Mutating a minibinder against a diphosphokinase

The surface this binder covers is a target helix and the loops beside it, where exposed hydrophobic side chains lie among charged ones. The target is 2-amino-4-hydroxy-6-hydroxymethyldihydropteridine diphosphokinase from a Patescibacteria bacterium, and the 72-residue minibinder meets it with its second and third helices. Every structure and binding outcome here is computed, not measured.

Target sequence: MANKVTAYLALGSNIDDRLAFLVKAETMLRTHPEIELLKTSKIYETEPWPRNELPNNHPHEEEGQKWFLNQVVEIKTPLSPQKLADVIAIIEQKIGRIKREHWGAREIDIDILLYGGQIIDTPDLHIPHRHMQDRQFVLVPLVEIAPELKDPLTGRKFSKILEEVKKEDNHKVTPFL

Starting binder: MTKEEFVEMLIKELTDIVEVEYKKFKAEGLGYEEILLKLINIRYKFIDENKAAPEDQIILYDALEEKVKELQ

This is the structural model for those sequences.
């Protein structure tokens, strides 16, 4: 009964009605009977190119492809890491099944960033999510909602890791509208 | 009133609000994504004010999305 674990999920969308896909995913997480949505970050828009070049519909990419919208949520759940991943896959499938024409682009991606303090490295599941410590589009919204959170791999605060990443990476991550 | 009738009432109330606000924002010159974001925030307020059950919240989101597509 009291086996609920705090987890962090990253949501992203970069094609067609990206905001609608992201909000639908958040709503499906919020309304799932075994998921309690605790915190939701702002939605951020993530630059795919150097800051002074802004491709809205890049001509060499799939039709409808746009900049990523990214968001991080904090949840509490009794689901095991694998069962949580299974629920996420179902949510992604339900949203993605509405729009199948663009195979290289994704209506929605939902990734498990962290699951309590656990470190899981199996063929099917990697927690903490691989490379999250290098990605401003994960770190910015994560630190917004969990400023004191520490990386279980290193014991370092993600807020500190974000400060270091910003010094070396000009990747633009800005609040959306 | 049945649960189905209550949900149908919530759908109608929300879609009436969405139609009025969509037309207002469109007349103000706002783009589609900005309008959609504002309407989504209105839905959150609507859900809170009417204490919509979790299972009905996705139904209300779908109704909002469908209405916006009709108005485009």
């Amino acid at each position: 009964m009291a086996n609920k674990v705090t987890a962090y999920l990253a949501l992203g969308s970069n094609i067609d009605d990206r905001l609608a896909f992201l909000v639908k995913a958040e709503t499906m997480l919020r309304t799932h009977p075994e998921i309690e949505l605790l915190k939701t970050s702002k939605i951020y828009e993530t630059e795919p190119w150097p800051r002074n070049e802004l491709p809205n519909n890049h001509p060499h990419e799939e039709e409808g492809q746009k900049w990523f919208l990214n968001q991080v949520v904090e949840i509490k759940t009794p689901l095991s890491p694998q069962k949580l991943a299974d629920v996420i896959a179902i949510i992604e499938q339900k949203i993605g099944r509405i729009k199948r024409e663009h195979w290289g682009a994704r209506e929605i991606d939902i990734d498990i960033l962290l699951y309590g303090g656990q470190i899981i490295d199996t063929p099917d599941l990697h927690i903490p999510h691989r490379h999250m410590q290098d990605r401003q589009f994960v770190l910015v919204p994560l630190v917004e909602i969990a400023p004191e959170l520490k990386d279980p791999l290193t014991g370092r605060k993600f807020s500190k890791i974000l400060e270091e990443v910003k010094k070396e990476d000009n990747h633009k991550v800005t609040p959306f509208l | 009133m049945t649960k189905e009738e209550f949900v149908e009432m919530l759908i109608k109330e929300l879609t009436d609000i969405v139609e009025v606000e969509y037309k207002k924002f469109k007349a103000e010159g706002l783009g589609y994504e900005e309008i959609l974001l504002k309407l989504i925030n209105i839905r959150y307020k609507f859900i809170d004010e009417n204490k919509a059950a979790p299972e009905d919240q996705i139904i209300l989101y779908d109704a909002l999305e469908e209405k916006v597509k009709e108005l485009q």

Each round mutates the parent, meaning the best binder so far, and is judged against it.

In round 1, E33K/E34K is predicted to be very unfavorable for binding. On binder helix 2, E33 forms a salt bridge with target R18 and rests against target F176, while E34 only grazes target L177. The variant cannot be placed reliably, perhaps because a lysine at 33 would repel R18. The parent stays.

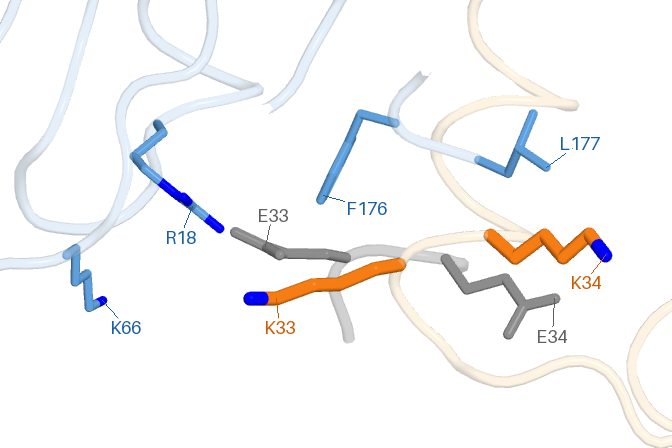
E33K/E34K near target R18, F176 and L177, with old side chains gray, new ones orange and target residues blue. Here and below, any dashes link polar atoms that lie close in one sampled model; only those that persist from model to model count as bonds in the text.

Round 2 tries Q57E/E65A on helix 3, which on this prediction makes binding about the same. E57 keeps the glutamine's contact with target T31 and adds a salt bridge to target R30. A65 removes a negative charge near target D17 but makes no steady contact, and binder I58 loses target T27. These seemingly helpful charge changes bring no net gain, so neither is kept.

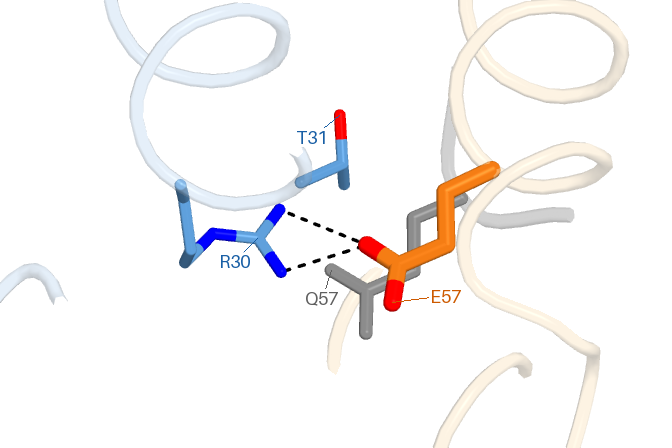
Q57E beside target R30 and T31.

Y44A/E65D, in round 3, is predicted to underperform the parent by far. Alanine cannot make the hydrogen bond from Y44 to target E26, and aspartate retains the negative charge at 65. With no dependable model of the complex, the cause is uncertain.

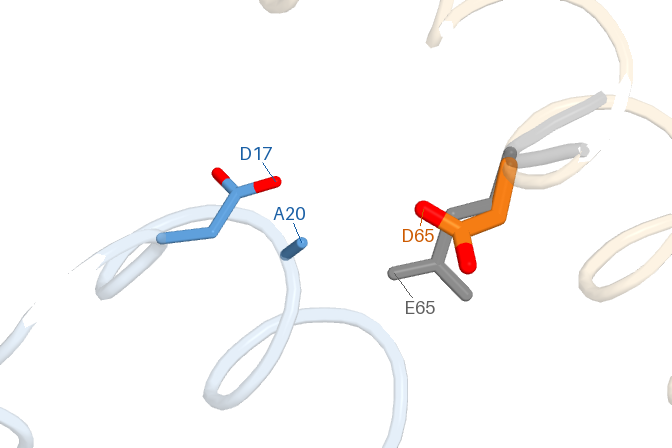
E65D laid onto the parent's pose, near target D17 and A20.

With E33F alone in round 4, predicted binding drops sharply, and no trustworthy pose emerges. A ring might seem a good neighbor for target F176, but it cannot pair with target R18, which suggests that the salt bridge matters more.

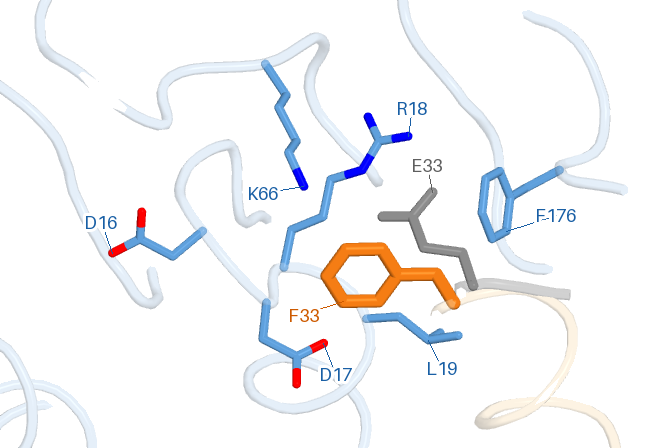
E33F laid onto the parent's pose, near target R18, K66 and F176.

Round 5 brings E33Q/D62Q, and expected affinity worsens greatly. The neutral amides remove the acids that pair with target R18 and K24, respectively. The variant's placement is uncertain, and the two losses cannot be separated.

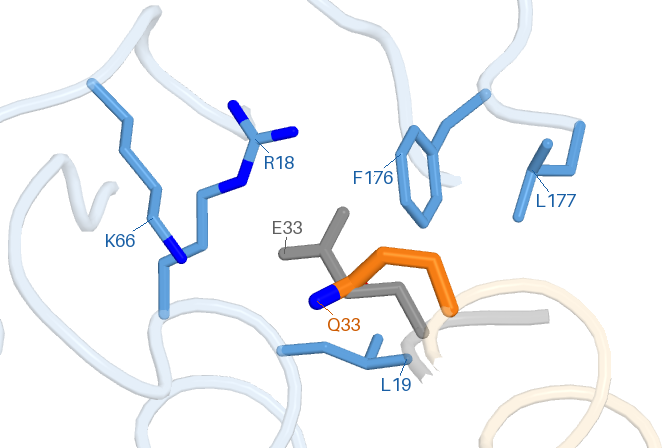
E33Q laid onto the parent's pose, near target R18 and F176.

Introducing Y32R/E34K in round 6 decreases predicted affinity. Y32 lies against target D17 and hydrogen-bonds to it. Arginine could in principle pair with that acid, but no reliable pose appears, and either mutation may be responsible. The starting design remains the parent.

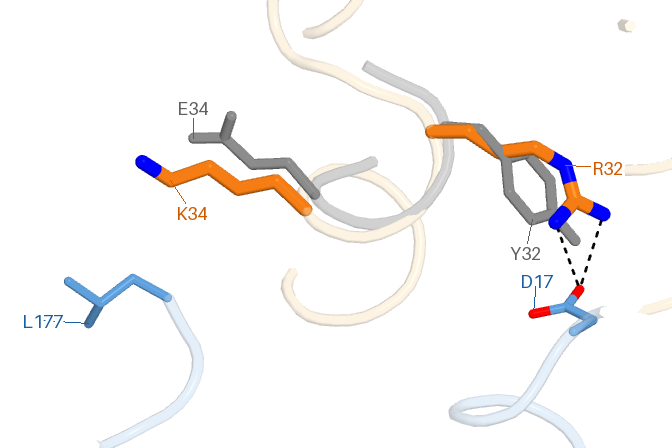
Y32R/E34K beside target D17 and L177.

In round 7, E65F is predicted to be highly favorable for binding. A glutamate uncomfortably close to target D17 becomes a ring lying against D17 and A20, although binder I40 loses target L19 and I58 loses target T27. Since the variant carrying E65A gains nothing, the benefit probably comes from covering this surface, beyond simply removing the charge. This becomes the parent.

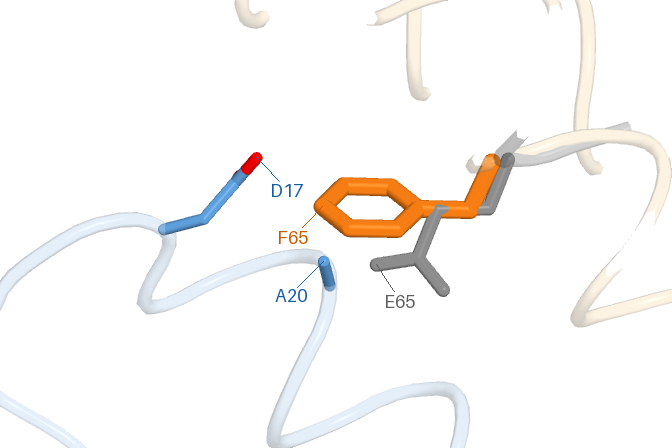
E65F beside target D17 and A20.

Round 8 tests L37K, which on this prediction makes binding much weaker. The leucine nestles against target L19 and L177, whereas lysine hydrogen-bonds to the backbone of target F176 and L177. Binder I40 regains L19 and Y61 loses its packing against target A20. The new hydrogen bonds apparently cannot pay for putting a charge in a greasy patch.

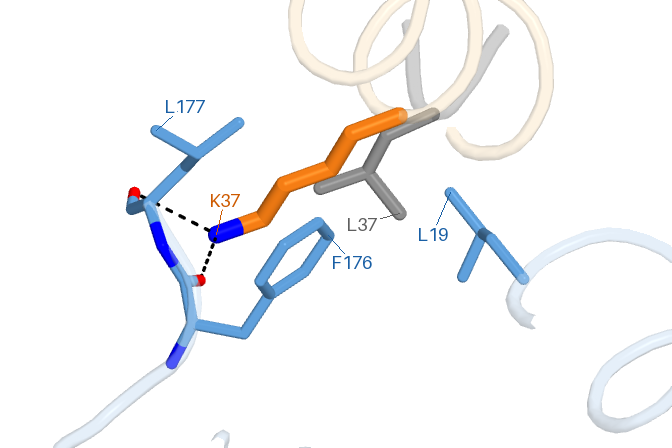
L37K among target L19, F176 and L177.

E33D/L36Y, in round 9, is expected to fall far short of the parent. The shorter acid still touches target F176 but no longer pairs with R18. Tyrosine covers target L19 and A20 as leucine does, yet binder I58 and Y61 lose packing against target M28 and A20, respectively. Both lost reach and added bulk are plausible causes.

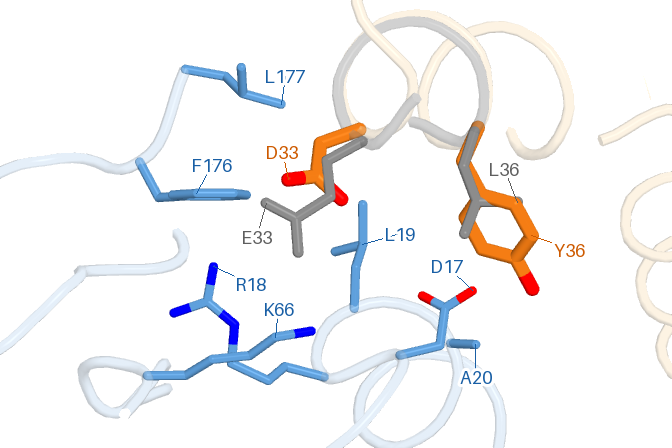
E33D/L36Y near target R18, L19, A20 and F176.

With Q57E/Y61L in round 10, predicted binding goes up. E57 again pairs with target R30. L61 gives up the tyrosine's hydrogen bond to the backbone of target A20 and sits against V23, K24 and T27. Meanwhile, binder R43 comes near the like-charged R30, and F65 loses target D17. Leucine may fit this helical face better, though neither mutation is tested alone. Both carry forward.

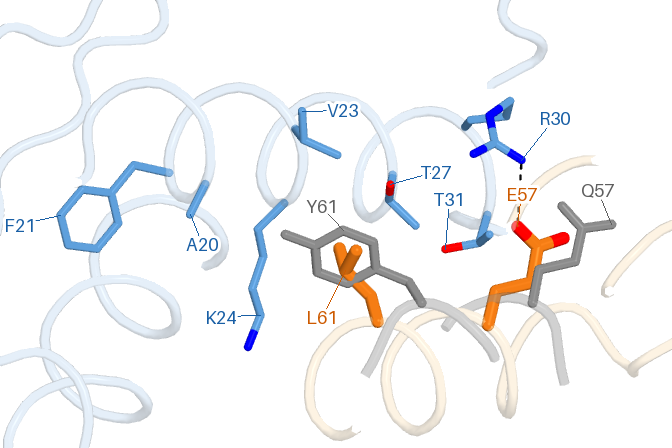
Q57E/Y61L along target V23, K24, T27, R30 and T31.

Round 11 tries E33K by itself, and modelled affinity worsens severely. In this parent, E33 pairs with both target R18 and K66, so lysine would face two positive groups. The complex cannot be modelled reliably, and here the charge reversal alone is enough to do the damage.

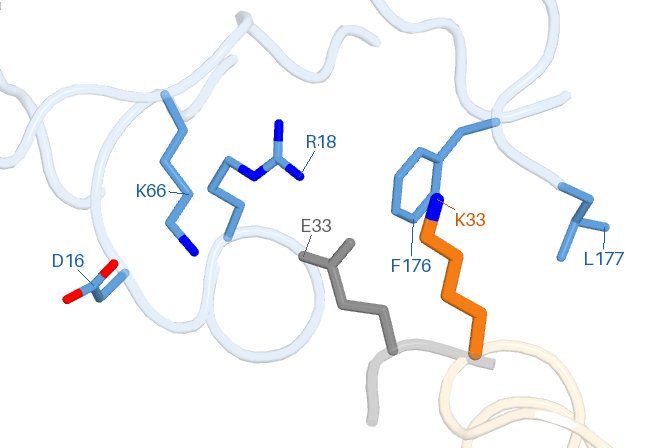
E33K near target R18, K66 and F176.

Introducing L37M/Y44R in round 12 increases predicted affinity. L37 by now contacts only target L177, while the longer, flexible methionine reaches L19, F176 and L177. R44 replaces a tyrosine that has become marginal and sits near target R30, a like charge. Binder R43 is no longer close to R30, and E57 loses its salt bridge there. Fuller hydrophobic contact at 37 is the likelier source of the gain, but that is an inference. The pair joins the parent.

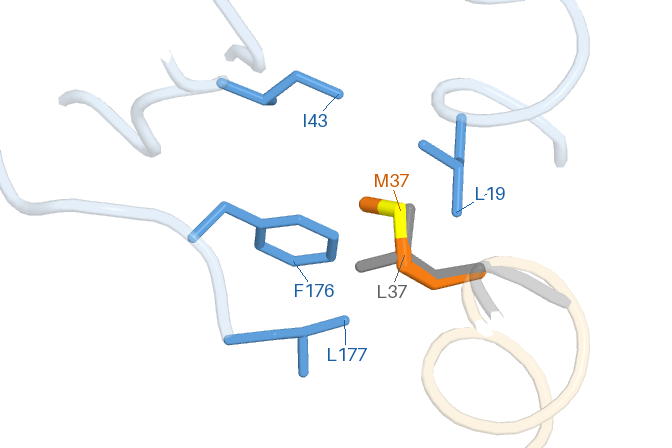
L37M among target L19, F176 and L177.

In round 13, E33V/E57R is predicted to be strongly unfavorable for binding. Valine cannot make the salt bridges to target R18 and K66, and arginine at 57, where glutamate touches target T31, could repel nearby R30. No credible pose is available to check either idea.

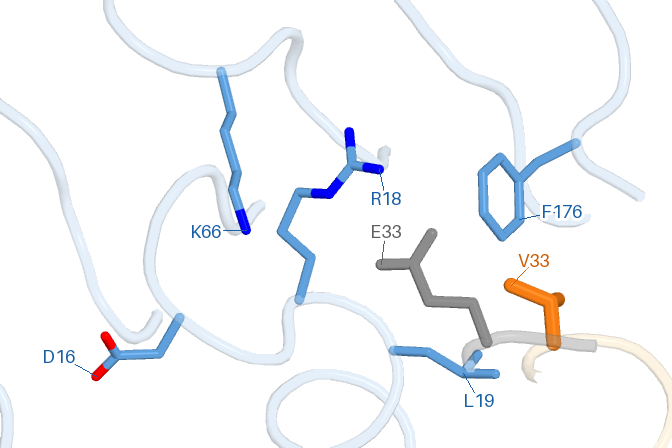
E33V near target R18, K66 and F176.

Round 14 tests L36V/D62N, which on this prediction makes binding weaker. The smaller valine keeps target L19 but loses A20, and asparagine only brushes target K24 where aspartate forms a salt bridge. Binder E33 also loses target K66, and M37 loses target F176. Both mutations appear to thin the interface, and neither is kept.

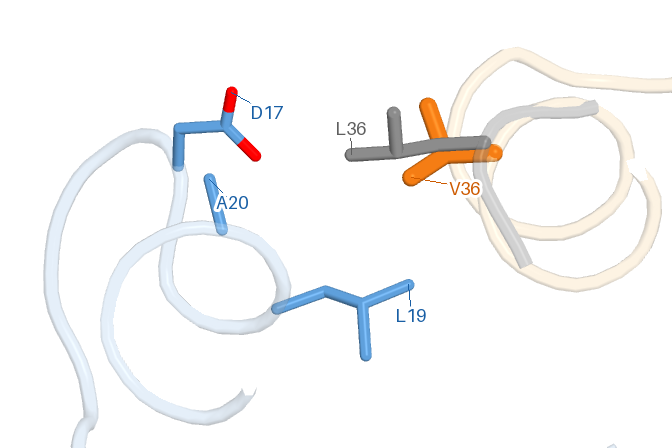
L36V beside target L19 and A20.

P54K/I58V, in round 15, is predicted to outperform the parent. K54 keeps the proline's contact with target T31 and adds a hydrogen bond to the backbone of R30. V58 touches target M28 just as isoleucine does, while binder E33 loses its pairing with target K66. The new hydrogen bond may explain the gain, though the pair is only tested together. This is the new parent.

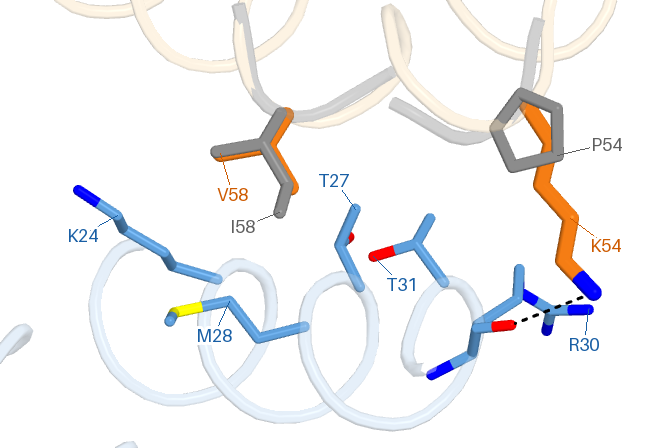
P54K/I58V near target M28, R30 and T31.

With L61R/D62G in round 16, expected binding falls steeply. Arginine puts a positive charge where leucine meets target V23, K24 and T27, while glycine removes the salt bridge to K24 and may loosen the binder's helix. These explanations are tentative, since the variant has no dependable pose.

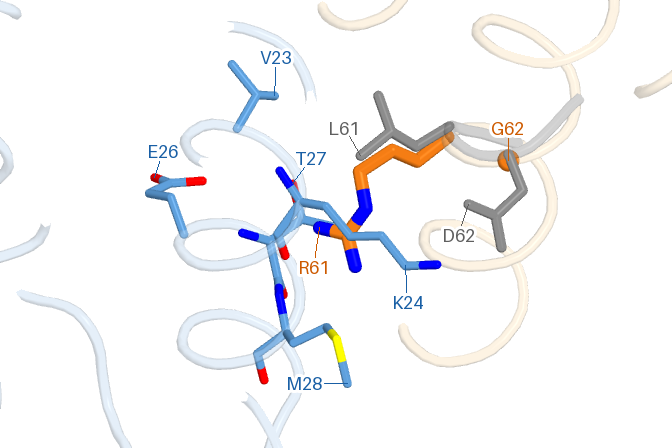
L61R/D62G laid onto the parent's pose, near target V23, K24 and T27.

Round 17 brings L36F/K54R, and predicted affinity is much worse. F36 still covers target L19 and A20, and R54 keeps the lysine's contacts while adding a hydrogen bond to the backbone of target I35. Binder F65 gains target K24, and E34 loses target L177. These contacts do not explain the drop, though this variant and the one carrying L36Y hint that a ring is too bulky at 36.

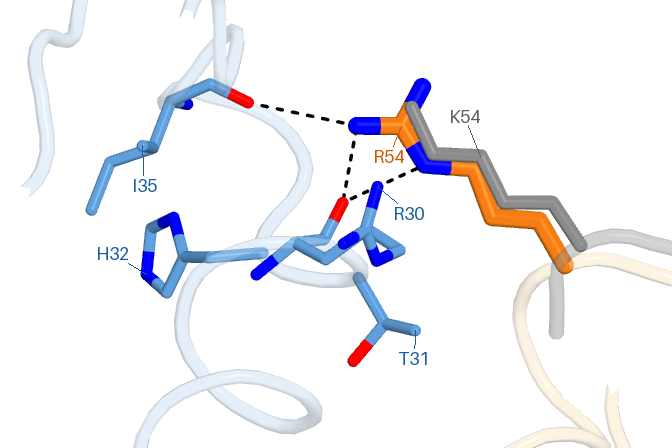
K54R near target R30, T31 and I35.

Introducing E33W/M37G in round 18 greatly decreases computed affinity. Tryptophan spreads over target D17, L19 and F176 but forfeits the salt bridge to R18. Glycine all but abandons target L19 and L177, and binder E34 loses L177 too. The large ring evidently cannot offset these losses.

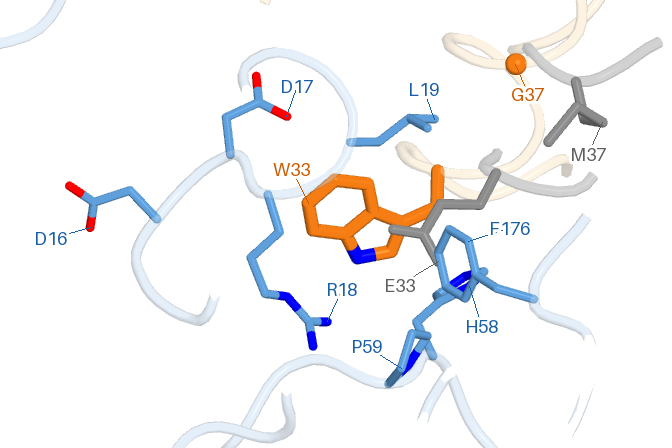
E33W/M37G near target D17, R18, L19 and F176.

The best design is therefore the parent from round 15, carrying L37M/Y44R/P54K/Q57E/I58V/Y61L/E65F. Its interface is modelled with confidence, and it is predicted to bind far better than the start.

Final binder: MTKEEFVEMLIKELTDIVEVEYKKFKAEGLGYEEILMKLINIRRKFIDENKAAKEDEVILLDALFEKVKELQ

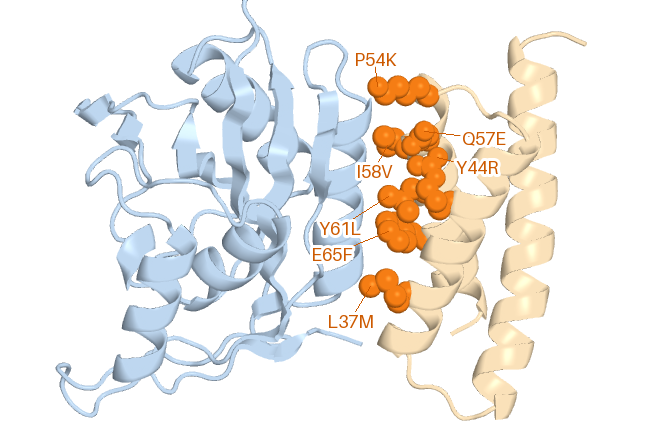
The final complex, with the target pale blue, the binder pale orange and side chains that differ from the start as orange spheres.

On binder helix 2, the predictions favor glutamate at 33, with the charge and reach to pair with target R18. Every variant that replaces it fares far worse. They favor leucine at 36 over target L19 and A20, and methionine or leucine at 37 against target L19 and L177. Y32 on target D17 and I40 on target V23 round out this side.

On helix 3, they favor phenylalanine at 65 over target A20, the clearest single gain. With support only from paired mutations, they also favor leucine at 61 along target V23, K24 and T27, aspartate at 62 for target K24, a small hydrophobic residue at 58 for target M28, and lysine at 54 near target R30 and T31.

The changes to avoid, on these predictions, are losing the glutamate at 33, putting a positive charge in the hydrophobic patch at 37, and probably a ring at 36 or a positive charge at 61. Extra hydrogen bonds or salt bridges do not by themselves ensure better predicted binding.